The starting design is a 92-residue minibinder that lays its first and third helices against a DinB-like domain-containing protein from unclassified Chloroflexota. The target sequence may be just one domain of that protein.

Target: MKQLLEYRADLLARLARQPGELAEAANAVPEAERTVRRVSGDYTLHRLLAHVRDLEALAFLPRLRRILTEDSPRLEAFPSHHWSLESYQPDEPMTGILADFARAREAALALLRPLPSEGWGRTGFHPPSGPRTAQWWAERIYTHAREHLDEIRHAVNTSSTD

Starting design: NRRRRRRNRRRYRRIEKRIDELVEEIYKLLKKGKINKKDLKKLKKLLKELKRLLKEAYKIVSQSFGRRAIREVMVYVDFVSFMVYLIVDRNR

Co-folded model of the target and the binder:
């Protein structure tokens, strides 16, 4: 079973690099464009970053904590669209949003780095996703941020005037 | 039923060994960095076989094993799903 150990270490390294990657991609967007340029559907860069931070801090991290500390917990759905409509603050500094994301990600890594092999198989039930392991959630944390990072990178590489 | 339990344990051990071999082969290909067309075809074939074995393993552990074994199979299923994601994402 040596291969899952190396895989998990690689996944953790990927997770650890994402805060820097996100900050780099965000800073590539000119300051004047950050609250007006759409990068993901109707979401501006600034709004998308707030969404990514909120999912990390309010959904993914609490779910991971509960899976690792409770026996087979039932996890709450997170109403991300409704949350974005009600809580978005366009005046919030981008540097603060990025710092919050990095802090939440580091908290998740602090839970995962010492996790023994059996811990990765601990399960919780999330109604939209069904029964999932801690490993699945670590993978979901990665893919969610990666999807939005790709959207930002694509927007930076394509001119909004074209 | 005692004979059936012994048969299931032997069968599961063979499946588990083959699963470990497939995971090793898959991860070796992914560690190469860039995956050429021949490597991609081999990787897809290995993942298809691994999926089949994991379905069989899940049946056995659900019938004859405890929660720990079921969770072990689940993390390999998660590994397969993530590998498919990485292939679609083209190694990003």
């Amino acid at each position: 079973m040596k291969q899952l150990l190396e895989y998990r270490a690689d996944l953790l390294a990927r997770l650890a690099r994402q805060p820097g990657e996100l900050a780099e991609a965000a800073n590539a967007v000119p300051e004047a464009e950050r609250t007006v340029r759409r990068v993901s559907g109707d979401y501006t860069l600034h709004r998308l970053l707030a969404h990514v931070r909120d999912l990390e801090a309010l959904a993914f991290l609490p779910r991971l904590r509960r899976i690792l500390t409770e026996d087979s917990p039932r996890l709450e759905a997170f109403p991300s669209h409704h949350w974005s409509l009600e809580s978005y603050q366009p005046d919030e500094p981008m540097t603060g949003i990025l710092a919050d994301f990095a802090r939440a990600r580091e908290a998740a890594l602090a839970l995962l780095r010492p996790l023994p092999s059996e811990g990765w198989g601990r399960t919780g039930f999330h109604p939209p996703s069904g029964p999932r392991t801690a490993q699945w959630w670590a993978e979901r944390i990665y893919t969610h941020a990666r999807e939005h990072l790709d959207e930002i990178r694509h927007a930076v590489n394509t001119s909004s005037t074209d | 039923n005692r004979r059936r339990r012994r048969r299931n344990r032997r069968r599961y051990r063979r499946i588990e060994k083959r699963i470990d071999e497939l995971v090793e082969e898959i991860y070796k290909l992914l560690k190469k960095g860039k995956i050429n067309k021949k490597d991609l075809k081999k990787l897809k074939k290995l993942l298809k076989e691994l999926k089949r074995l994991l379905k069989e393993a899940y049946k056995i552990v659900s019938q004859s094993f405890g929660r720990r074994a079921i969770r072990e199979v689940m993390v390999y299923v998660d590994f397969v799903s993530f590998m498919v994601y990485l292939i679609v994402d083209r190694n990003r």

Binder helix 1 rests on target Q3, E6 and Y7. Helix 3 runs from target D71, past T133 and Y7, to R146 and D150. All structures and effects here come from computation, with nothing measured in a laboratory. Each variant edits the template, the best binder so far.

## Variant 1

What does Y27F+F79H+F82L+L86A do? Binder Y27 touches target E6 and Y7, F79 touches L4 and Y7, and L86 touches R14. F82 sits among target Y7, L11, E139, Y142 and T143.

Prediction: The variant comes out far behind, with no reliable pose. Shrinking several nonpolar side chains together may leave too little packing.

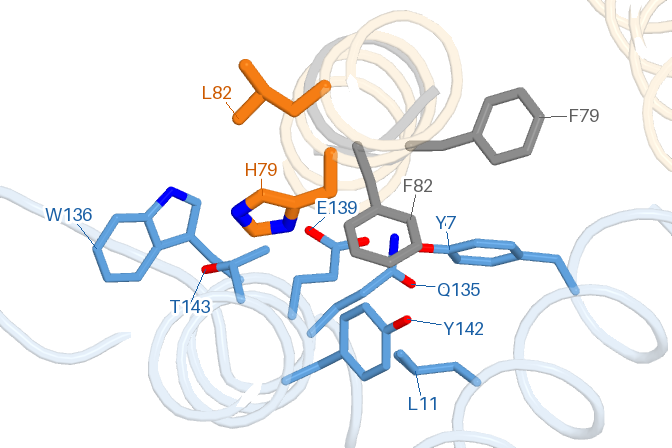
F82L and F79H near target Y7, L11 and Y142, overlaid on the earlier pose, with old side chains gray, new ones orange and target residues blue. Each close-up shows one of several predicted models, with close polar atoms joined by dashes; the discussion ignores those that don't recur across predictions.

## Variant 2

How does V23I+E56Q+R67D+M83Q fare? V23 touches target Q3, R67 forms a salt bridge with target D71, and M83 meets target Y7. E56, in helix 2, has no lasting contact.

Prediction: It scores far below the template. I23 keeps its contact, but Q83 only grazes target Y7 and the bridge is gone. Placing an acid near target D71 plausibly adds repulsion.

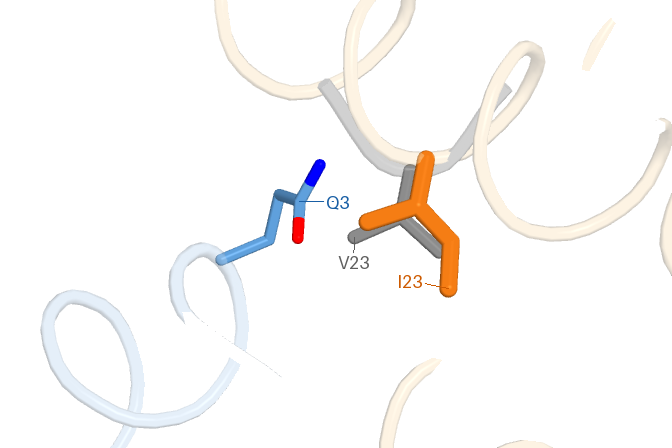
V23I beside target Q3.

## Variant 3

What about V75T alone? The valine lies against target T133 and Q135, with a backbone hydrogen bond to Q135.

Prediction: The effect is positive, and T75 joins the template. Threonine keeps those contacts and adds a hydrogen bond to target R8. It probably suits this polar spot by offering a hydroxyl in a valine-like shape.

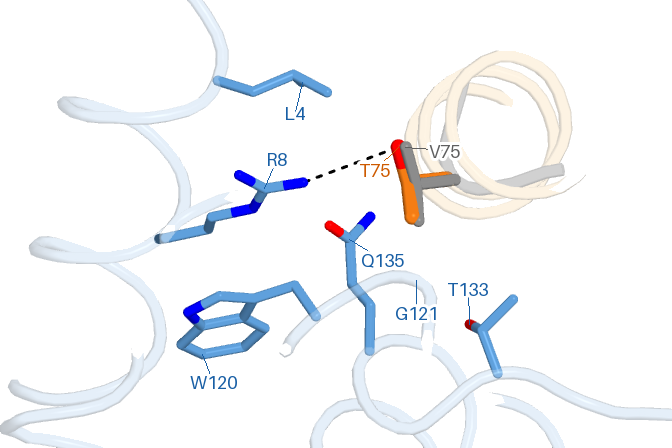
V75T among target R8, T133 and Q135.

## Variant 4

Where does Y27F+L30F+R71Q+F82H land? Y27 touches target E6 and Y7 and hydrogen-bonds to D10, while L30 has no regular partner. R71 bridges to target D71 and contacts S72, G121 and T123. F82 occupies the patch around target Y7 and L11.

Prediction: It comes out ahead and becomes the template. H82 hydrogen-bonds to target R14, so a polar ring may suit this partly charged patch, though no edit is isolated. F27 and Q71 keep their packing without the old polar bonds, F30 stays clear, and T75 loses its bond to target R8.

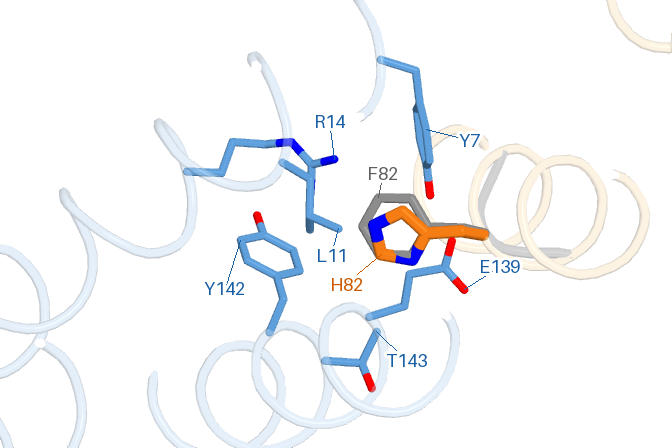
F82H among target Y7, R14 and E139.

## Variant 5

Does L86M matter? The leucine, in helix 3, leans on target R14.

Prediction: The edit is harmless but no help, so the template stands. M86 also reaches target Y142, yet that contact apparently adds little.

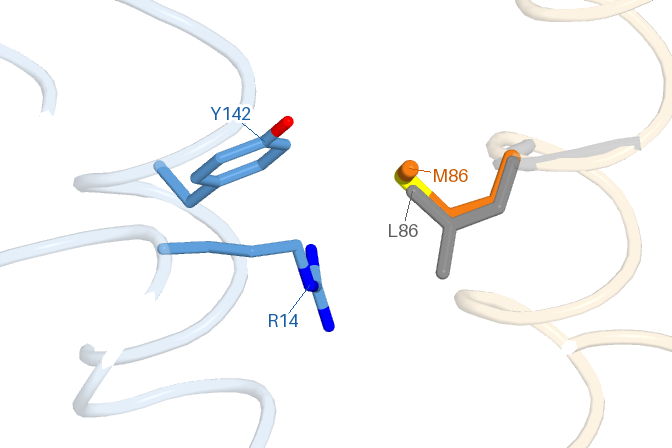
L86M with target R14 and Y142.

## Variant 6

What happens with K31R? In this template the helix 1 lysine has no persistent target contact.

Prediction: The variant scores about level, and K31 stays. R31 forms a salt bridge with target E6, perhaps one too exposed to water to count for much.

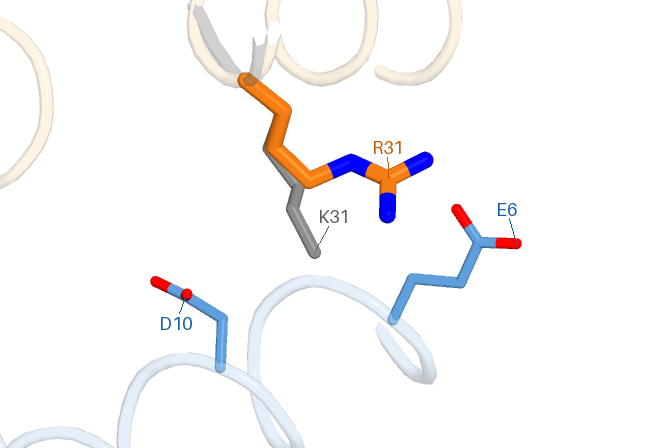
K31R near target E6 and D10.

## Variant 7

How about Q71L+D78Y+D89N? Q71 rests on target G121 and T123. D78 hydrogen-bonds to target T133 and touches W136, close to the like charge of E139. D89 pairs with target R146, near D150.

Prediction: By the model, this variant is much less likely to bind, and its placement is uncertain. A bulky tyrosine may crowd the site, and asparagine cannot form the salt bridge.

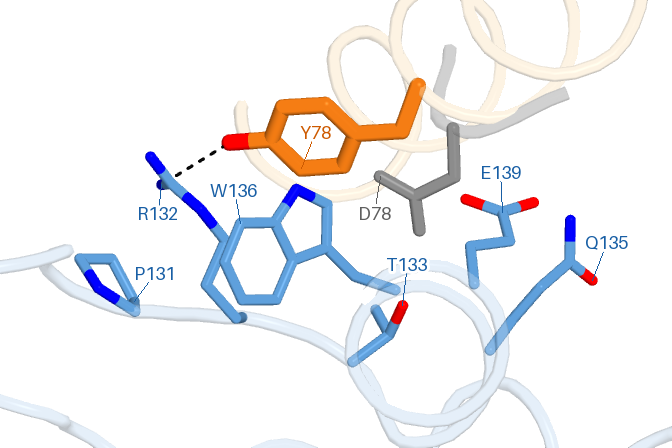
D78Y near target T133, W136 and E139.

## Variant 8

What follows from R52K+T75S+F79M+H82F? R52 lies off the interface, T75 meets target T133 and Q135, and F79 covers target L4 and Y7. H82 hydrogen-bonds to target R14.

Prediction: The combined effect is negative. M79 keeps its contacts, but S75 loses packing on target T133 and Q135 despite bonding to R8. F82 trades the bond to target R14 for more packing. Undoing parts of earlier gains is a likely cause.

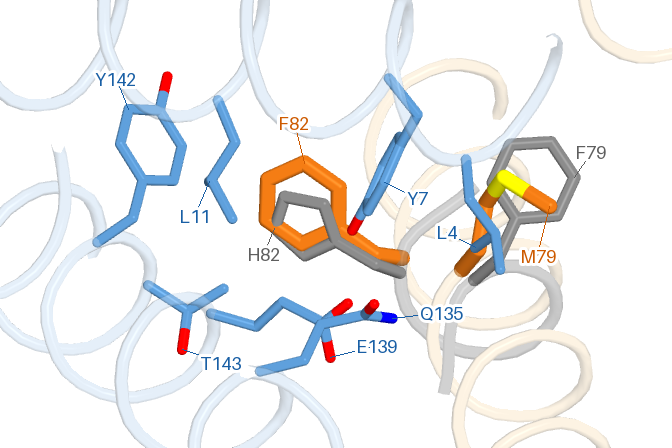
H82F and F79M near target L4, Y7 and L11.

## Variant 9

What is the effect of D20G+R67M+D78N? D20 touches target Q3, R67 pairs with target D71, and D78 contacts target T133 and W136.

Prediction: The set is very harmful. N78 keeps its contacts and removes the like charge near target E139, while G20 and M67 lose their partners. The lost bridge and glycine's tendency to loosen helices are the likelier causes.

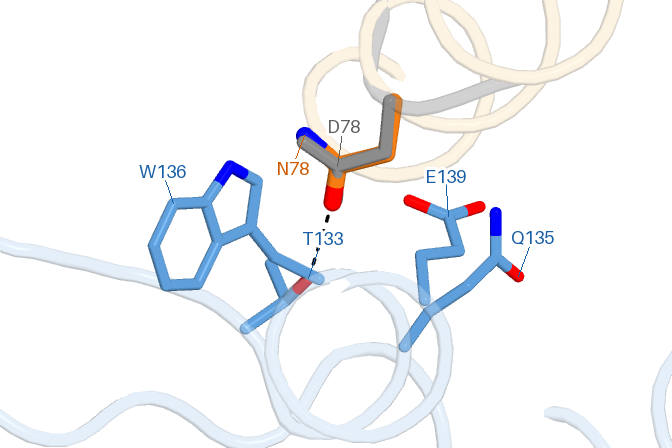
D78N beside target T133, W136 and E139.

## Variant 10

How does V23S+F27N+D78K+D89Q compare? V23 and F27 cover target Q3, E6, Y7 and D10. D78 bonds to target T133, and D89 to target R146.

Prediction: It falls far behind, and no dependable pose emerges. Stripping nonpolar surface from helix 1 while removing a salt bridge may outweigh any attraction between K78 and target E139.

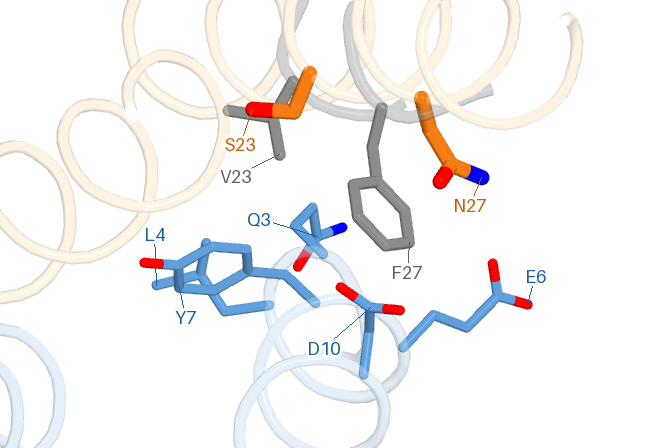
F27N and V23S near target Q3, E6 and Y7, overlaid on the earlier pose.

## Variant 11

What comes of E16M+D78A+F79Q? E16 touches target M1, D78 meets target T133 and W136, and F79 lies on target L4 and Y7.

Prediction: The net effect is neutral, leaving the template in place. M16 loses contact, A78 keeps target W136, and Q79 hydrogen-bonds to target Q3 while still touching Y7. Neither the acid at 78 nor the ring at 79 seems essential, although gains could mask losses.

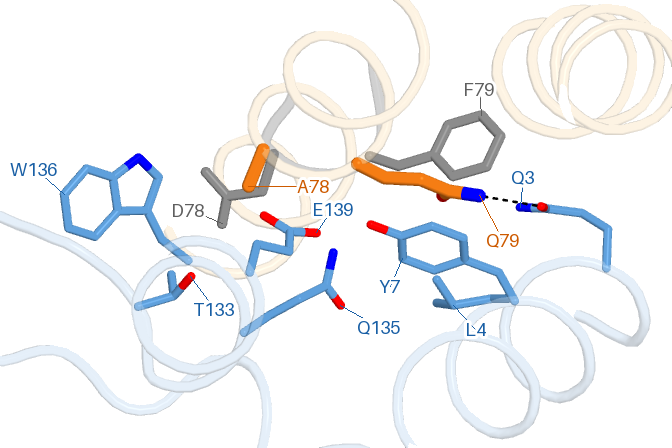
F79Q and D78A near target Q3, Y7 and W136.

## Variant 12

And E16V+V23A+F79M? The old residues touch the start of the target chain: E16 at M1, V23 at Q3, and F79 at L4 and Y7.

Prediction: This variant scores above the template and replaces it. V16 loses contact and A23 hardly reaches target Q3, but M79 and F27 now do. Binder D20 hydrogen-bonds to the backbone of target M1 and Q3. Smaller or more flexible side chains may let this end settle, though M79 also appeared in a losing set.

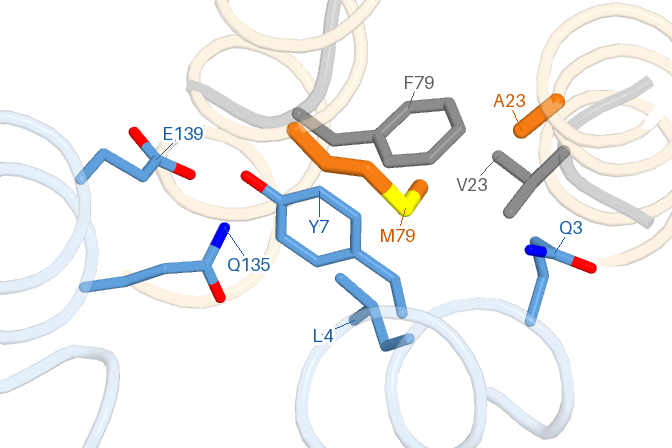
F79M and V23A near target Q3, L4 and Y7.

## Variant 13

What does A23Q+R67S+Q71A change? A23 just brushes target Q3, R67 bridges to target D71, and Q71 covers target G121 and T123.

Prediction: The effect is strongly negative. Q23 gains packing on target Q3, but S67 has no partner and A71 loses target T123. This probably loosens the early part of helix 3.

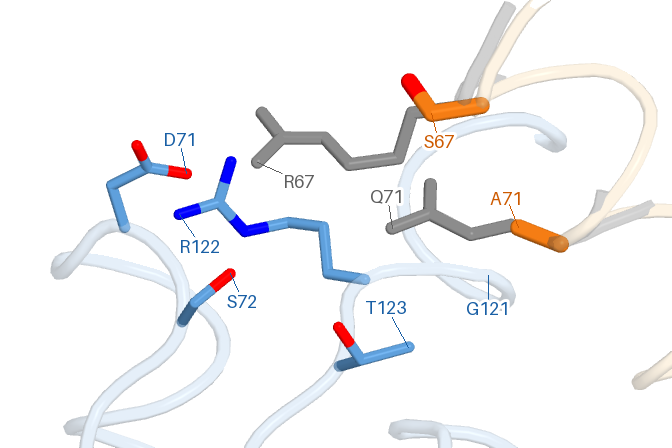
Q71A and R67S near target D71, G121 and T123.

## Variant 14

Where does F30N+Q71L+D78N+Y85E rank? F30 now touches target R14, and Y85 touches target T143. Q71 meets target G121 and T123, and D78 meets target T133 and W136.

Prediction: It scores far lower, without a trustworthy pose. Losing the aromatic packing at 30 and 85 could contribute, but the cause remains unresolved.

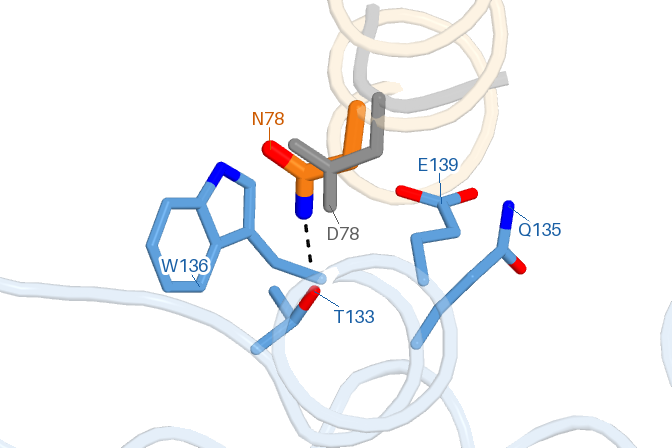
D78N near target T133, Q135 and W136.

## Variant 15

What about M74E+M79W+D89L? M74 lies on target T123 and T133, M79 spans target Q3, L4 and Y7, and D89 pairs with target R146.

Prediction: The model makes binding far less likely. W79 keeps the same partners, but E74 scarcely meets target T133, and L89 touches target R146 without a charge to offer. Lost packing and the lost bridge may both matter.

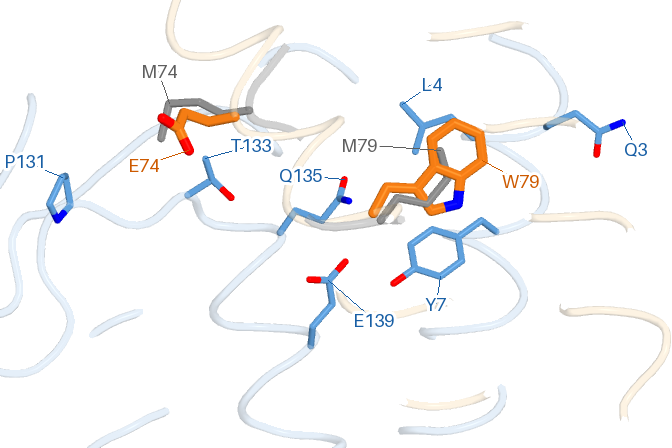
M79W and M74E near target L4, Y7 and T133.

## Variant 16

Does R68Y make a difference? The arginine, early in helix 3, forms a salt bridge with target E118.

Prediction: The variant comes out about even, and R68 is retained. Y68 makes no lasting contact, suggesting that this bridge is dispensable.

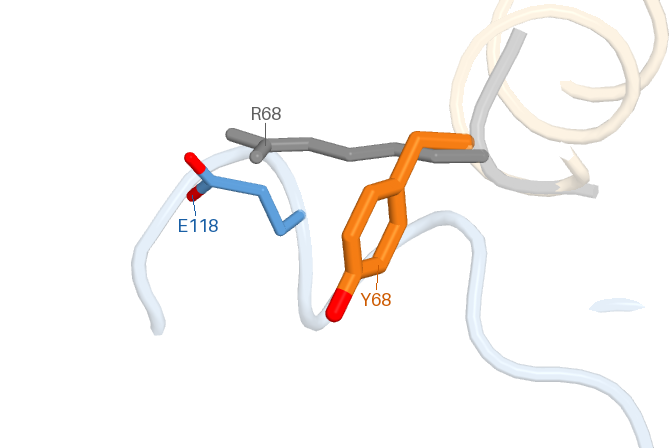
R68Y near target E118.

## Variant 17

How does D20P+K31L+Q71A+M74H do? D20 bonds to the backbone of target M1 and Q3, and K31 now pairs with target D10. Q71 and M74 cover target G121, T123 and T133.

Prediction: It comes out far behind. P20 makes only a backbone bond to target Q3 and may distort helix 1. L31 loses its partner, A71 and H74 lose target T123, and binder R67 no longer bridges to target D71. The damage is probably shared.

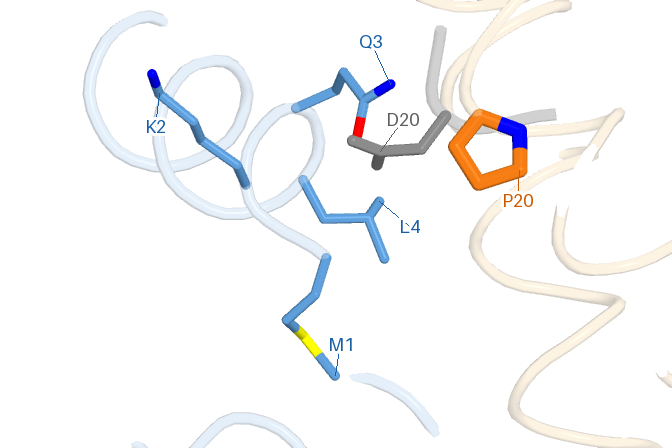
D20P beside target M1 and Q3.

## The resulting design

Variant 12 is the best overall, carrying E16V+V23A+Y27F+L30F+R71Q+V75T+F79M+F82H. It scores far above the start, with a confidently predicted interface.

Final design: NRRRRRRNRRRYRRIVKRIDELAEEIFKLFKKGKINKKDLKKLKKLLKELKRLLKEAYKIVSQSFGRRAIQEVMTYVDMVSHMVYLIVDRNR

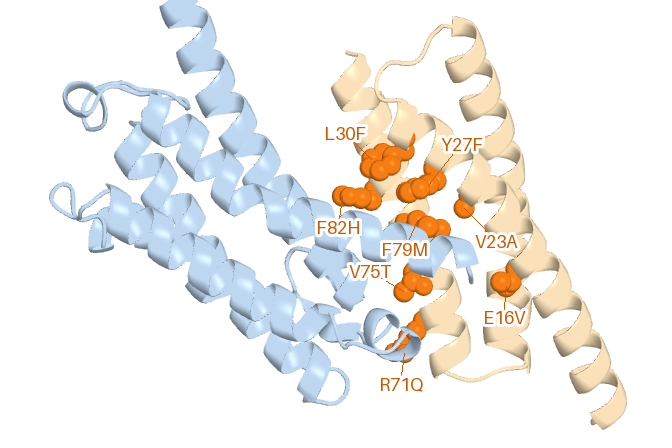
The whole final complex, with the target pale blue, the binder pale orange and side chains that differ from the start as orange spheres.

## What the target wants

The predictions favor a helix 3 that mixes packing with well-placed polar groups. Threonine at 75, against target T133 and Q135, is the only gain traced to a single edit. The best design also has flexible methionine at 79 on target L4 and Y7, and histidine at 82 bonding to target R14. On helix 1, it pairs a small residue at 23 with aromatic rings at 27 and 30, while D20 holds the start of the target chain.

The predictions also favor keeping R67 opposite target D71, D89 opposite target R146, and Q71 and M74 over target T123. Every variant that replaces one of these residues falls far behind, though always alongside other edits. Positions 31, 68, 78 and 86 tolerate at least one substitution, and an extra contact need not help. Avoid glycine or proline at 20, an acid at 67, and stripping several packing side chains at once.